Biochemist: The target is a winged helix-turn-helix transcriptional regulator from Campylobacterales, possibly just one domain of it: MEKLVQTAKILSDINRVKILGLMQREKELCVCEICDTLKLSQPLVSRHLKQMREADLVETSQSGKWVIYKLKPNNTIDCFLKELQKSIQELPQIISCQKI

The starting binder is a nanobody, numbered sequentially along its chain: QVQLQESGGGLVQPGGSLRLSCTASESISSLVSIGWYRQISGKERELVARIYIRYDATDYSDSVKGRFTITRDNTKNTVYLQMNSLKRGDTAVYYCNALVRRRGGSKDIWGQGTQVTVSS

Modelled complex:
């Protein structure tokens, strides 16, 4: 019961939902890509990602100095993600934080 | 569409070494990431090693750290997986995977796989 409430609280914030949508669409993102794409500050995005990770919604891969975020498989939110899939194309295109 | 061709699999004794290659049909510099997954019989695919191209950074699963090394050659559009100190538990089909950013979202591209068998 309490974990379900924790998940619902995470999903009740528009910016965390936008981050979930970008992750669903793009699969692998770093913090700076999320910040630049959503025009959100790095402290805010990092705080959202920490809350989402603590709720078992996202997972990380450490790659040098970079942390790469991905969706974590989570049956609790499957129906939410299916519904979110309908609107992920409304989210901005990824803005790269580092040029090649 | 990007296509991936793996090579280098085979049969090797425990403690042996193999080198896998994955050649992309277009420049690997344009990919989000490229690397290797493996599927041990009866299990789901799992990450082995991966290069995040834009960040020039690598990621290894804990089970292969210190034994496997991923490298790339941009001029040949190829990534390599050097597998040393092979164990029977490394027996699997190894798949090259690339993540390509596309309009509408990023897409995983998979190779057909190459068998690695570690057996005495």
């Amino acid at each position: 019961m309490e974990k379900l409430v924790q998940t619902a609280k995470i999903l009740s914030d528009i910016n965390r939902v936008k981050i979930l949508g970008l992750m669903q669409r793009e699969k692998e993102l770093c913090v700076c890509e999320i910040c630049d794409t959503l025009k959100l500050s790095q402290p805010l995005v990092s705080r959202h990602l920490k809350q989402m990770r603590e709720a078992d919604l996202v997972e990380t891969s450490q790659s040098g100095k970079w942390v790469i975020y991905k969706l974590k498989p989570n049956n609790t939110i499957d129906c939410f993600l299916k519904e979110l899939q309908k609107s992920i194309q409304e989210l901005p295109q990824i803005i790269s934080c580092q040029k090649i | 569409q990007v296509q991936l061709q793996e090579s280098g699999g085979g049969l090797v004794q425990p403690g042996g070494s193999l080198r896998l290659s994955c050649t992309a049909s277009e420049s690997i510099s344009s990919l989000v990431s490229i690397g290797w997954y493996r599927q041990i019989s009866g299990k789901e695919r799992e990450l082995v090693a991966r290069i995040y191209i834009r960040y020039d950074a690598t990621d290894y699963s804990d089970s292969v750290k210190g034994r496997f090394t991923i490298t790339r050659d941009n001029t040949k559009n190829t990534v390599y997986l050097q597998m040393n100190s092979l164990k029977r538990g490394d027996t699997a089909v190894y798949y090259c995977n690339a993540l390509v950013r596309r309009r509408g979202g990023s897409k995983d591209i998979w190779g057909q796989g190459t068998q690695v068998t570690v057996s005495s």

How does it sit?

Structural biologist: All the structures and outcomes here are model predictions, not measurements. The binder's CDR2 lies against target strand residues Ser63, Trp66 and Ile68. Its CDR3 covers the target's Arg25 to Glu28, where a helix runs into a loop, and reaches helical Glu33.

Biochemist: What does changing serine 106 to glycine in CDR3 do?

Structural biologist: That design ranks worse. Ser106 rests against target Glu26 and hydrogen-bonds to it, backbone included. Glycine keeps only the main-chain bond to target Arg25, so the small polar side chain probably helps seat the loop.

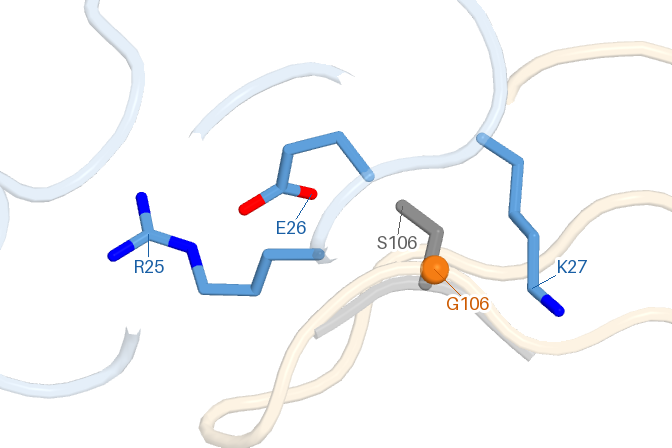
Serine 106 to glycine near target Arg25, Glu26 and Lys27, with the old side chain gray, the new residue orange and the target blue. Only one of the repeated predictions is pictured each time, with dashes for its possible hydrogen bonds; some don't hold up in repeat predictions, and the text doesn't count them.

Biochemist: And tyrosine 52 to leucine, in CDR2?

Structural biologist: The ranking is essentially unchanged, so we keep the starting design. Tyrosine lies against target Ser63 and Ile68, while leucine only grazes Glu28 and Ser63. New contacts from binder Tyr55 may offset the loss.

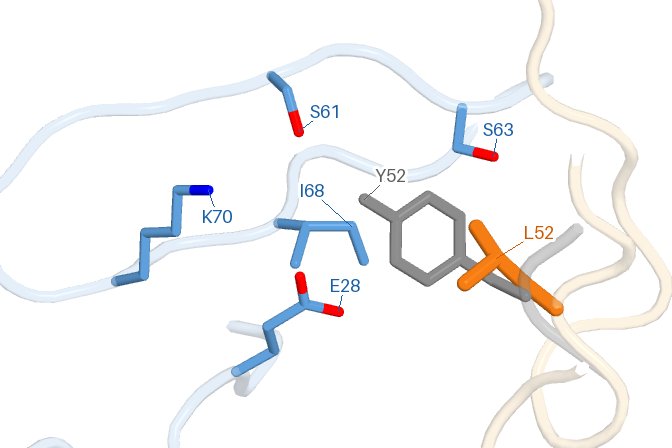
Tyrosine 52 to leucine, with target Glu28, Ser63 and Ile68.

Biochemist: What about tyrosine 52 to arginine?

Structural biologist: This ranks better and becomes the working design. Arginine preserves the packing on target Ser63 and Ile68, adding a hydrogen bond to Ser63 and a salt bridge to Glu28, which binder Arg50 gives up. A long chain with a positive tip seems suited to a patch that is both nonpolar and acidic.

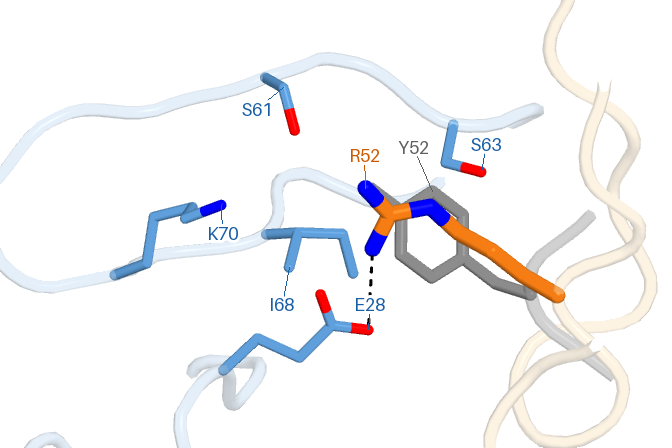
Tyrosine 52 to arginine, with target Glu28, Ser63 and Ile68.

Biochemist: How does arginine 101 to threonine fare in CDR3?

Structural biologist: It is expected to reduce affinity sharply. Arg101 forms salt bridges with target Glu26 and Glu33, hydrogen-bonds to the backbone of Glu26 and Glu28, and leans on Ile94. Short, neutral threonine merely brushes Glu26, apparently lacking the reach and charge these acids favor.

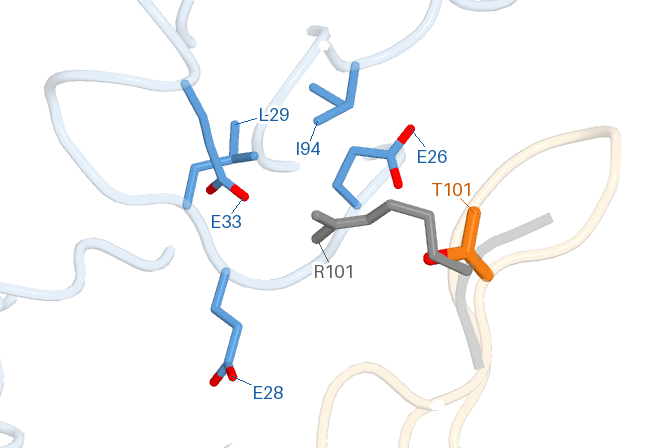
Arginine 101 to threonine, with target Glu26, Glu28, Glu33 and Ile94.

Biochemist: Suppose we change arginine 52 to glycine?

Structural biologist: The design ranks far worse and cannot be placed reliably on the target. Glycine has no side chain to replace arginine's contacts with target Glu28, Ser63 and Ile68. Since leucine and tyrosine are tolerated, lost bulk or added flexibility may matter beyond the lost charge.

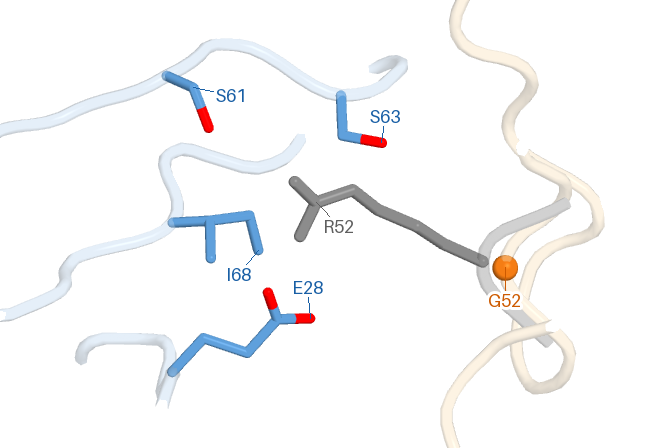
Arginine 52 to glycine, laid onto the earlier design's pose, with target Glu28, Ser63 and Ile68.

Biochemist: And serine 106 to histidine?

Structural biologist: That is computed to be strongly unfavorable. The binding arrangement becomes uncertain, so I can only infer that a ring fits poorly where serine nestles against target Arg25 and Glu26.

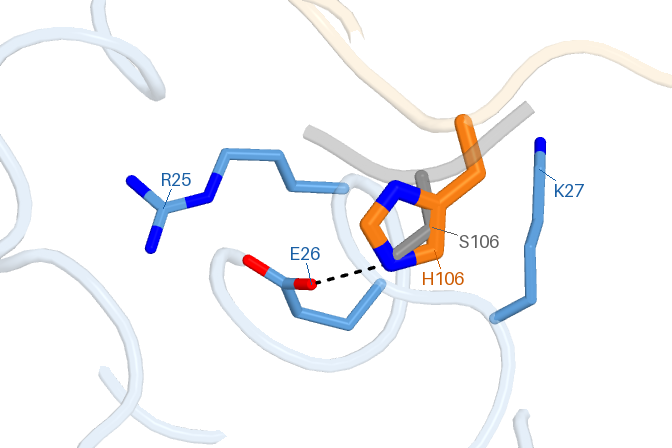
Serine 106 to histidine, with target Arg25, Glu26 and Lys27.

Biochemist: What happens with arginine 101 to glutamine?

Structural biologist: It ranks worse, though the drop is smaller than with threonine. Glutamine can hydrogen-bond to target Glu26, but loses the salt bridges and the contact with Ile94. Polarity alone seems only a partial replacement.

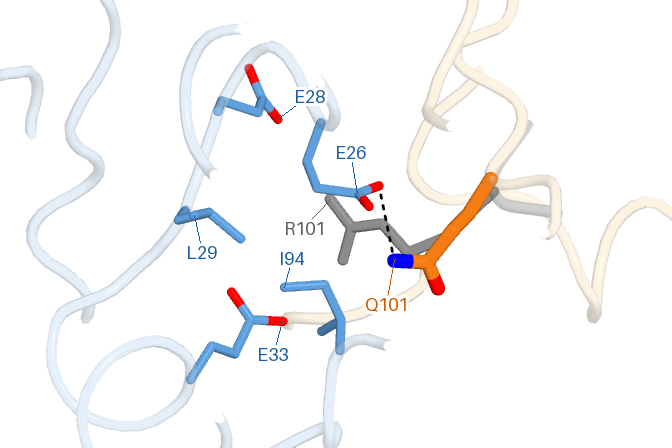
Arginine 101 to glutamine, with target Glu26, Glu33 and Ile94.

Biochemist: Further along CDR3, what of aspartate 108 to serine?

Structural biologist: A large reduction in affinity is expected. Asp108 lies against target loop residue Lys27 and pairs with its charge. With serine no dependable pose emerges, perhaps because it offers neither that charge nor enough surface to compensate.

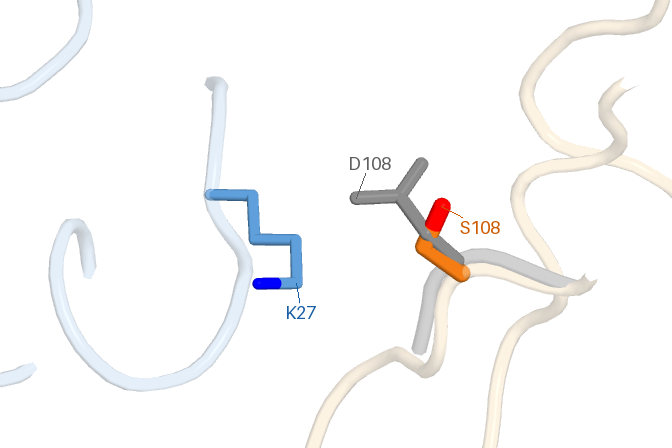
Aspartate 108 to serine, laid onto the earlier design's pose, with target Lys27.

Biochemist: And glycine 105 to aspartate, in the same loop?

Structural biologist: This ranks much worse, with no trustworthy placement. Gly105 only skims target Arg25 and Glu26, so its contacts explain little. The loop may need glycine's flexibility, or Glu26 may repel the added acid.

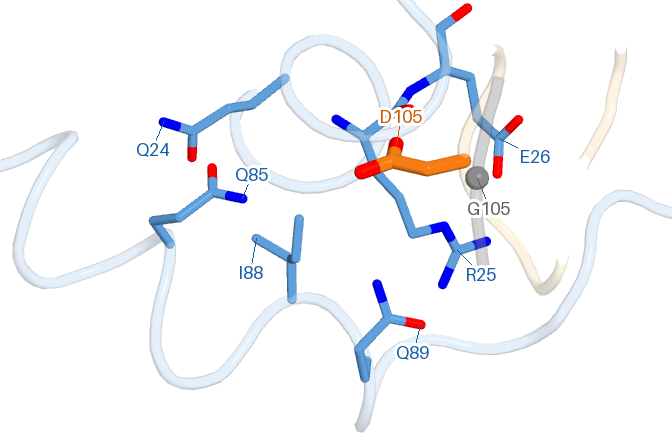
Glycine 105 to aspartate, laid onto the earlier design's pose, with target Arg25, Glu26 and Gln89.

Biochemist: In CDR2, what does alanine 57 to arginine give?

Structural biologist: The substitution is computed to be unfavorable. Alanine sits against target Ser63, and arginine extends that contact to Gly64 without finding a salt bridge. The contacts don't account for the decline.

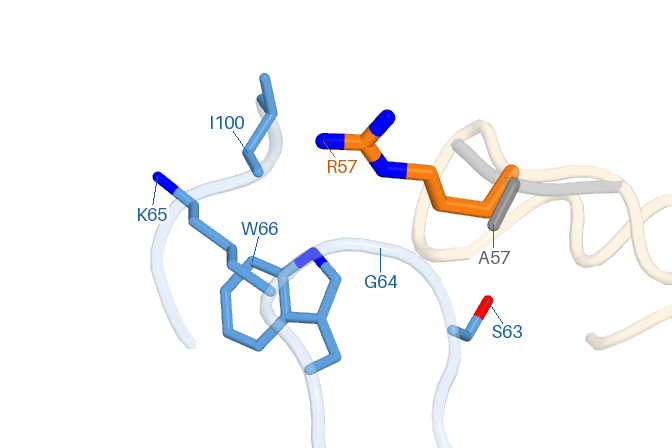
Alanine 57 to arginine, with target Ser63, Gly64 and Lys65.

Biochemist: How about nearby arginine 54 to proline?

Structural biologist: It ranks worse. Arg54's salt bridge with target Glu33 disappears, and proline makes no lasting contact. Binder Arg52 and Tyr55 also lose hydrogen bonds, suggesting that proline's constrained backbone disturbs CDR2.

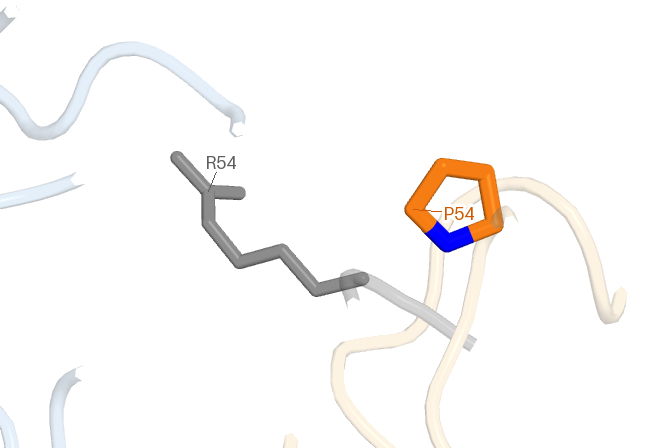
Arginine 54 to proline, with the old binder laid onto the new pose and no target residue close enough to draw.

Biochemist: And its neighbor, tyrosine 55 to leucine?

Structural biologist: This is expected to enhance affinity, and it joins Arg52 in the working design. Tyrosine touches target Cys30, Glu33, Trp66 and Ile68, hydrogen-bonding to Glu33. Leucine settles on Trp66 alone and bonds to it through its own backbone. The smaller hydrophobic group may let the main chain sit better, though the thinner contacts don't clearly explain the gain.

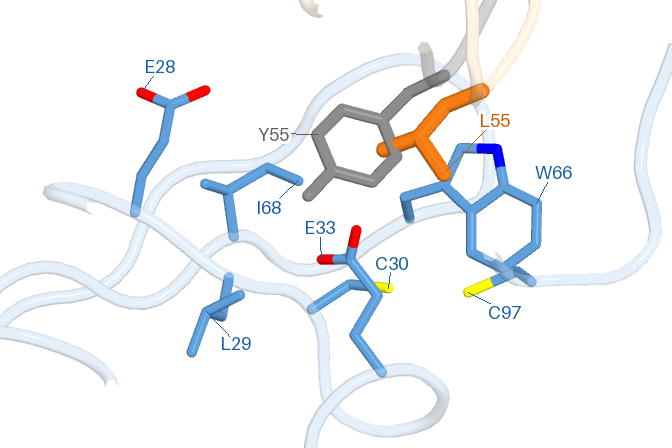
Tyrosine 55 to leucine, with target Cys30, Glu33, Trp66 and Ile68.

Biochemist: What follows from aspartate 59 to glycine, also in CDR2?

Structural biologist: The design ranks worse. Asp59 hydrogen-bonds to target Ser63, whereas glycine hardly meets that strand. Binder Arg52 also leaves Ser63, and Leu55 loses its backbone bond to Trp66. Despite new salt bridges elsewhere, CDR2 seems less well aligned.

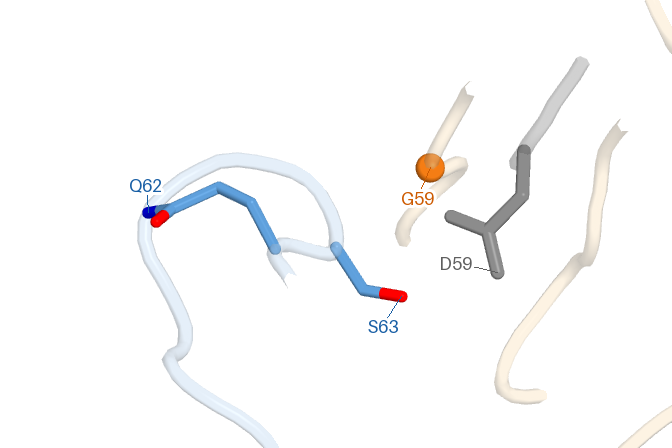
Aspartate 59 to glycine, with target Gln62 and Ser63.

Biochemist: What about aspartate 108 to tyrosine?

Structural biologist: That is computed to be favorable, and the working design takes it on. The salt bridge to target Lys27 goes, but tyrosine lies across Lys27 and Glu28 and hydrogen-bonds to Glu28. Binder Leu99 and Arg101 gain contacts too. Broad coverage can apparently more than replace the charge pair, which small serine cannot do.

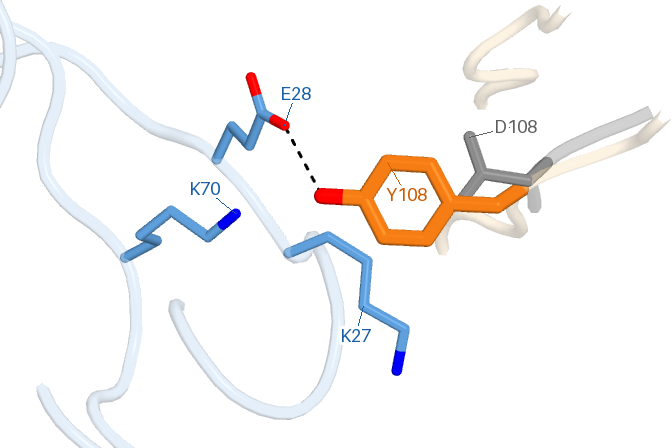
Aspartate 108 to tyrosine, with target Lys27, Glu28 and Lys70.

Biochemist: And arginine 101 to proline?

Structural biologist: Reduced affinity is expected. Proline holds no stable contact, surrendering arginine's hold on target Glu26, Glu28, Glu33 and Ile94. Binder Arg54 picks up a salt bridge to Glu33, but that seems insufficient.

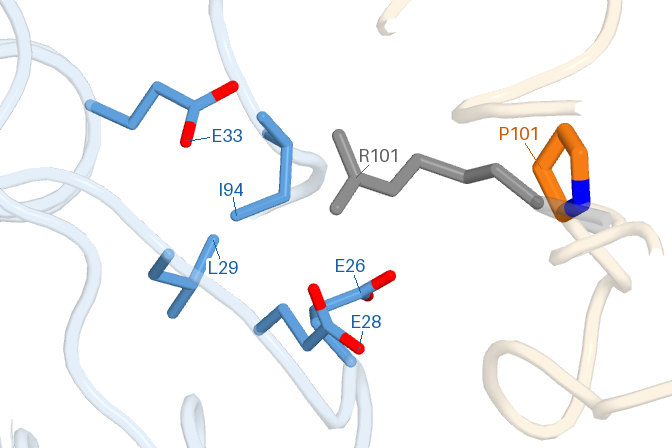
Arginine 101 to proline, with target Glu26, Glu28, Glu33 and Ile94.

Biochemist: How does alanine 57 to threonine compare?

Structural biologist: It ranks about level, and alanine stays. Threonine keeps the contact with target Ser63, adds a hydrogen bond to it and touches Gly64. Meanwhile binder Leu55 loses its backbone bond to Trp66, so the effects may cancel.

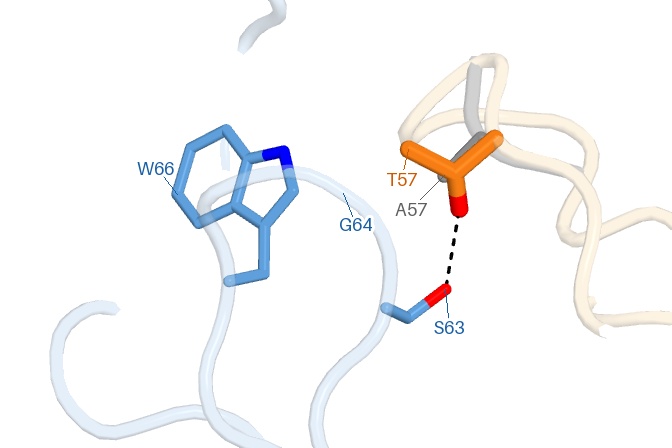
Alanine 57 to threonine, with target Ser63, Gly64 and Trp66.

Biochemist: Which design comes out best overall?

Structural biologist: The one combining tyrosine 52 to arginine, tyrosine 55 to leucine and aspartate 108 to tyrosine. It ranks far better than the start, and its interface is predicted with confidence.

Its sequence is: QVQLQESGGGLVQPGGSLRLSCTASESISSLVSIGWYRQISGKERELVARIRIRLDATDYSDSVKGRFTITRDNTKNTVYLQMNSLKRGDTAVYYCNALVRRRGGSKYIWGQGTQVTVSS

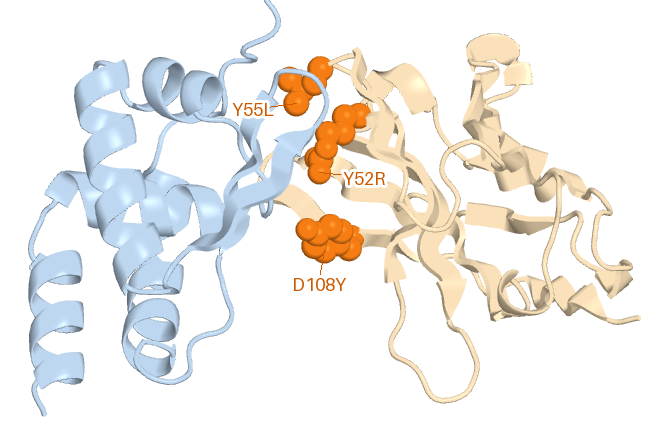
The whole final complex, with the target pale blue, the binder pale orange and side chains that differ from the start as orange spheres.

Biochemist: So what does this target want from a binder?

Structural biologist: The predictions favor long, positive side chains facing its acids: binder Arg101 between Glu26 and Glu33, and Arg52 reaching Glu28. Along the target's strands, they favor leucine at binder position 55 against Trp66, a small residue at 57, and Asp59 hydrogen-bonding to Ser63. In CDR3, they favor Gly105, a compact Ser106 beside target Arg25 and Glu26, and Tyr108 covering Lys27 and Glu28.

They disfavor trading Arg101 for shorter, neutral residues, and putting glycine at binder positions 52, 59 or 106. Also to be avoided, on these predictions, are proline at 54, arginine at 57, aspartate at 105, histidine at 106 and serine at 108.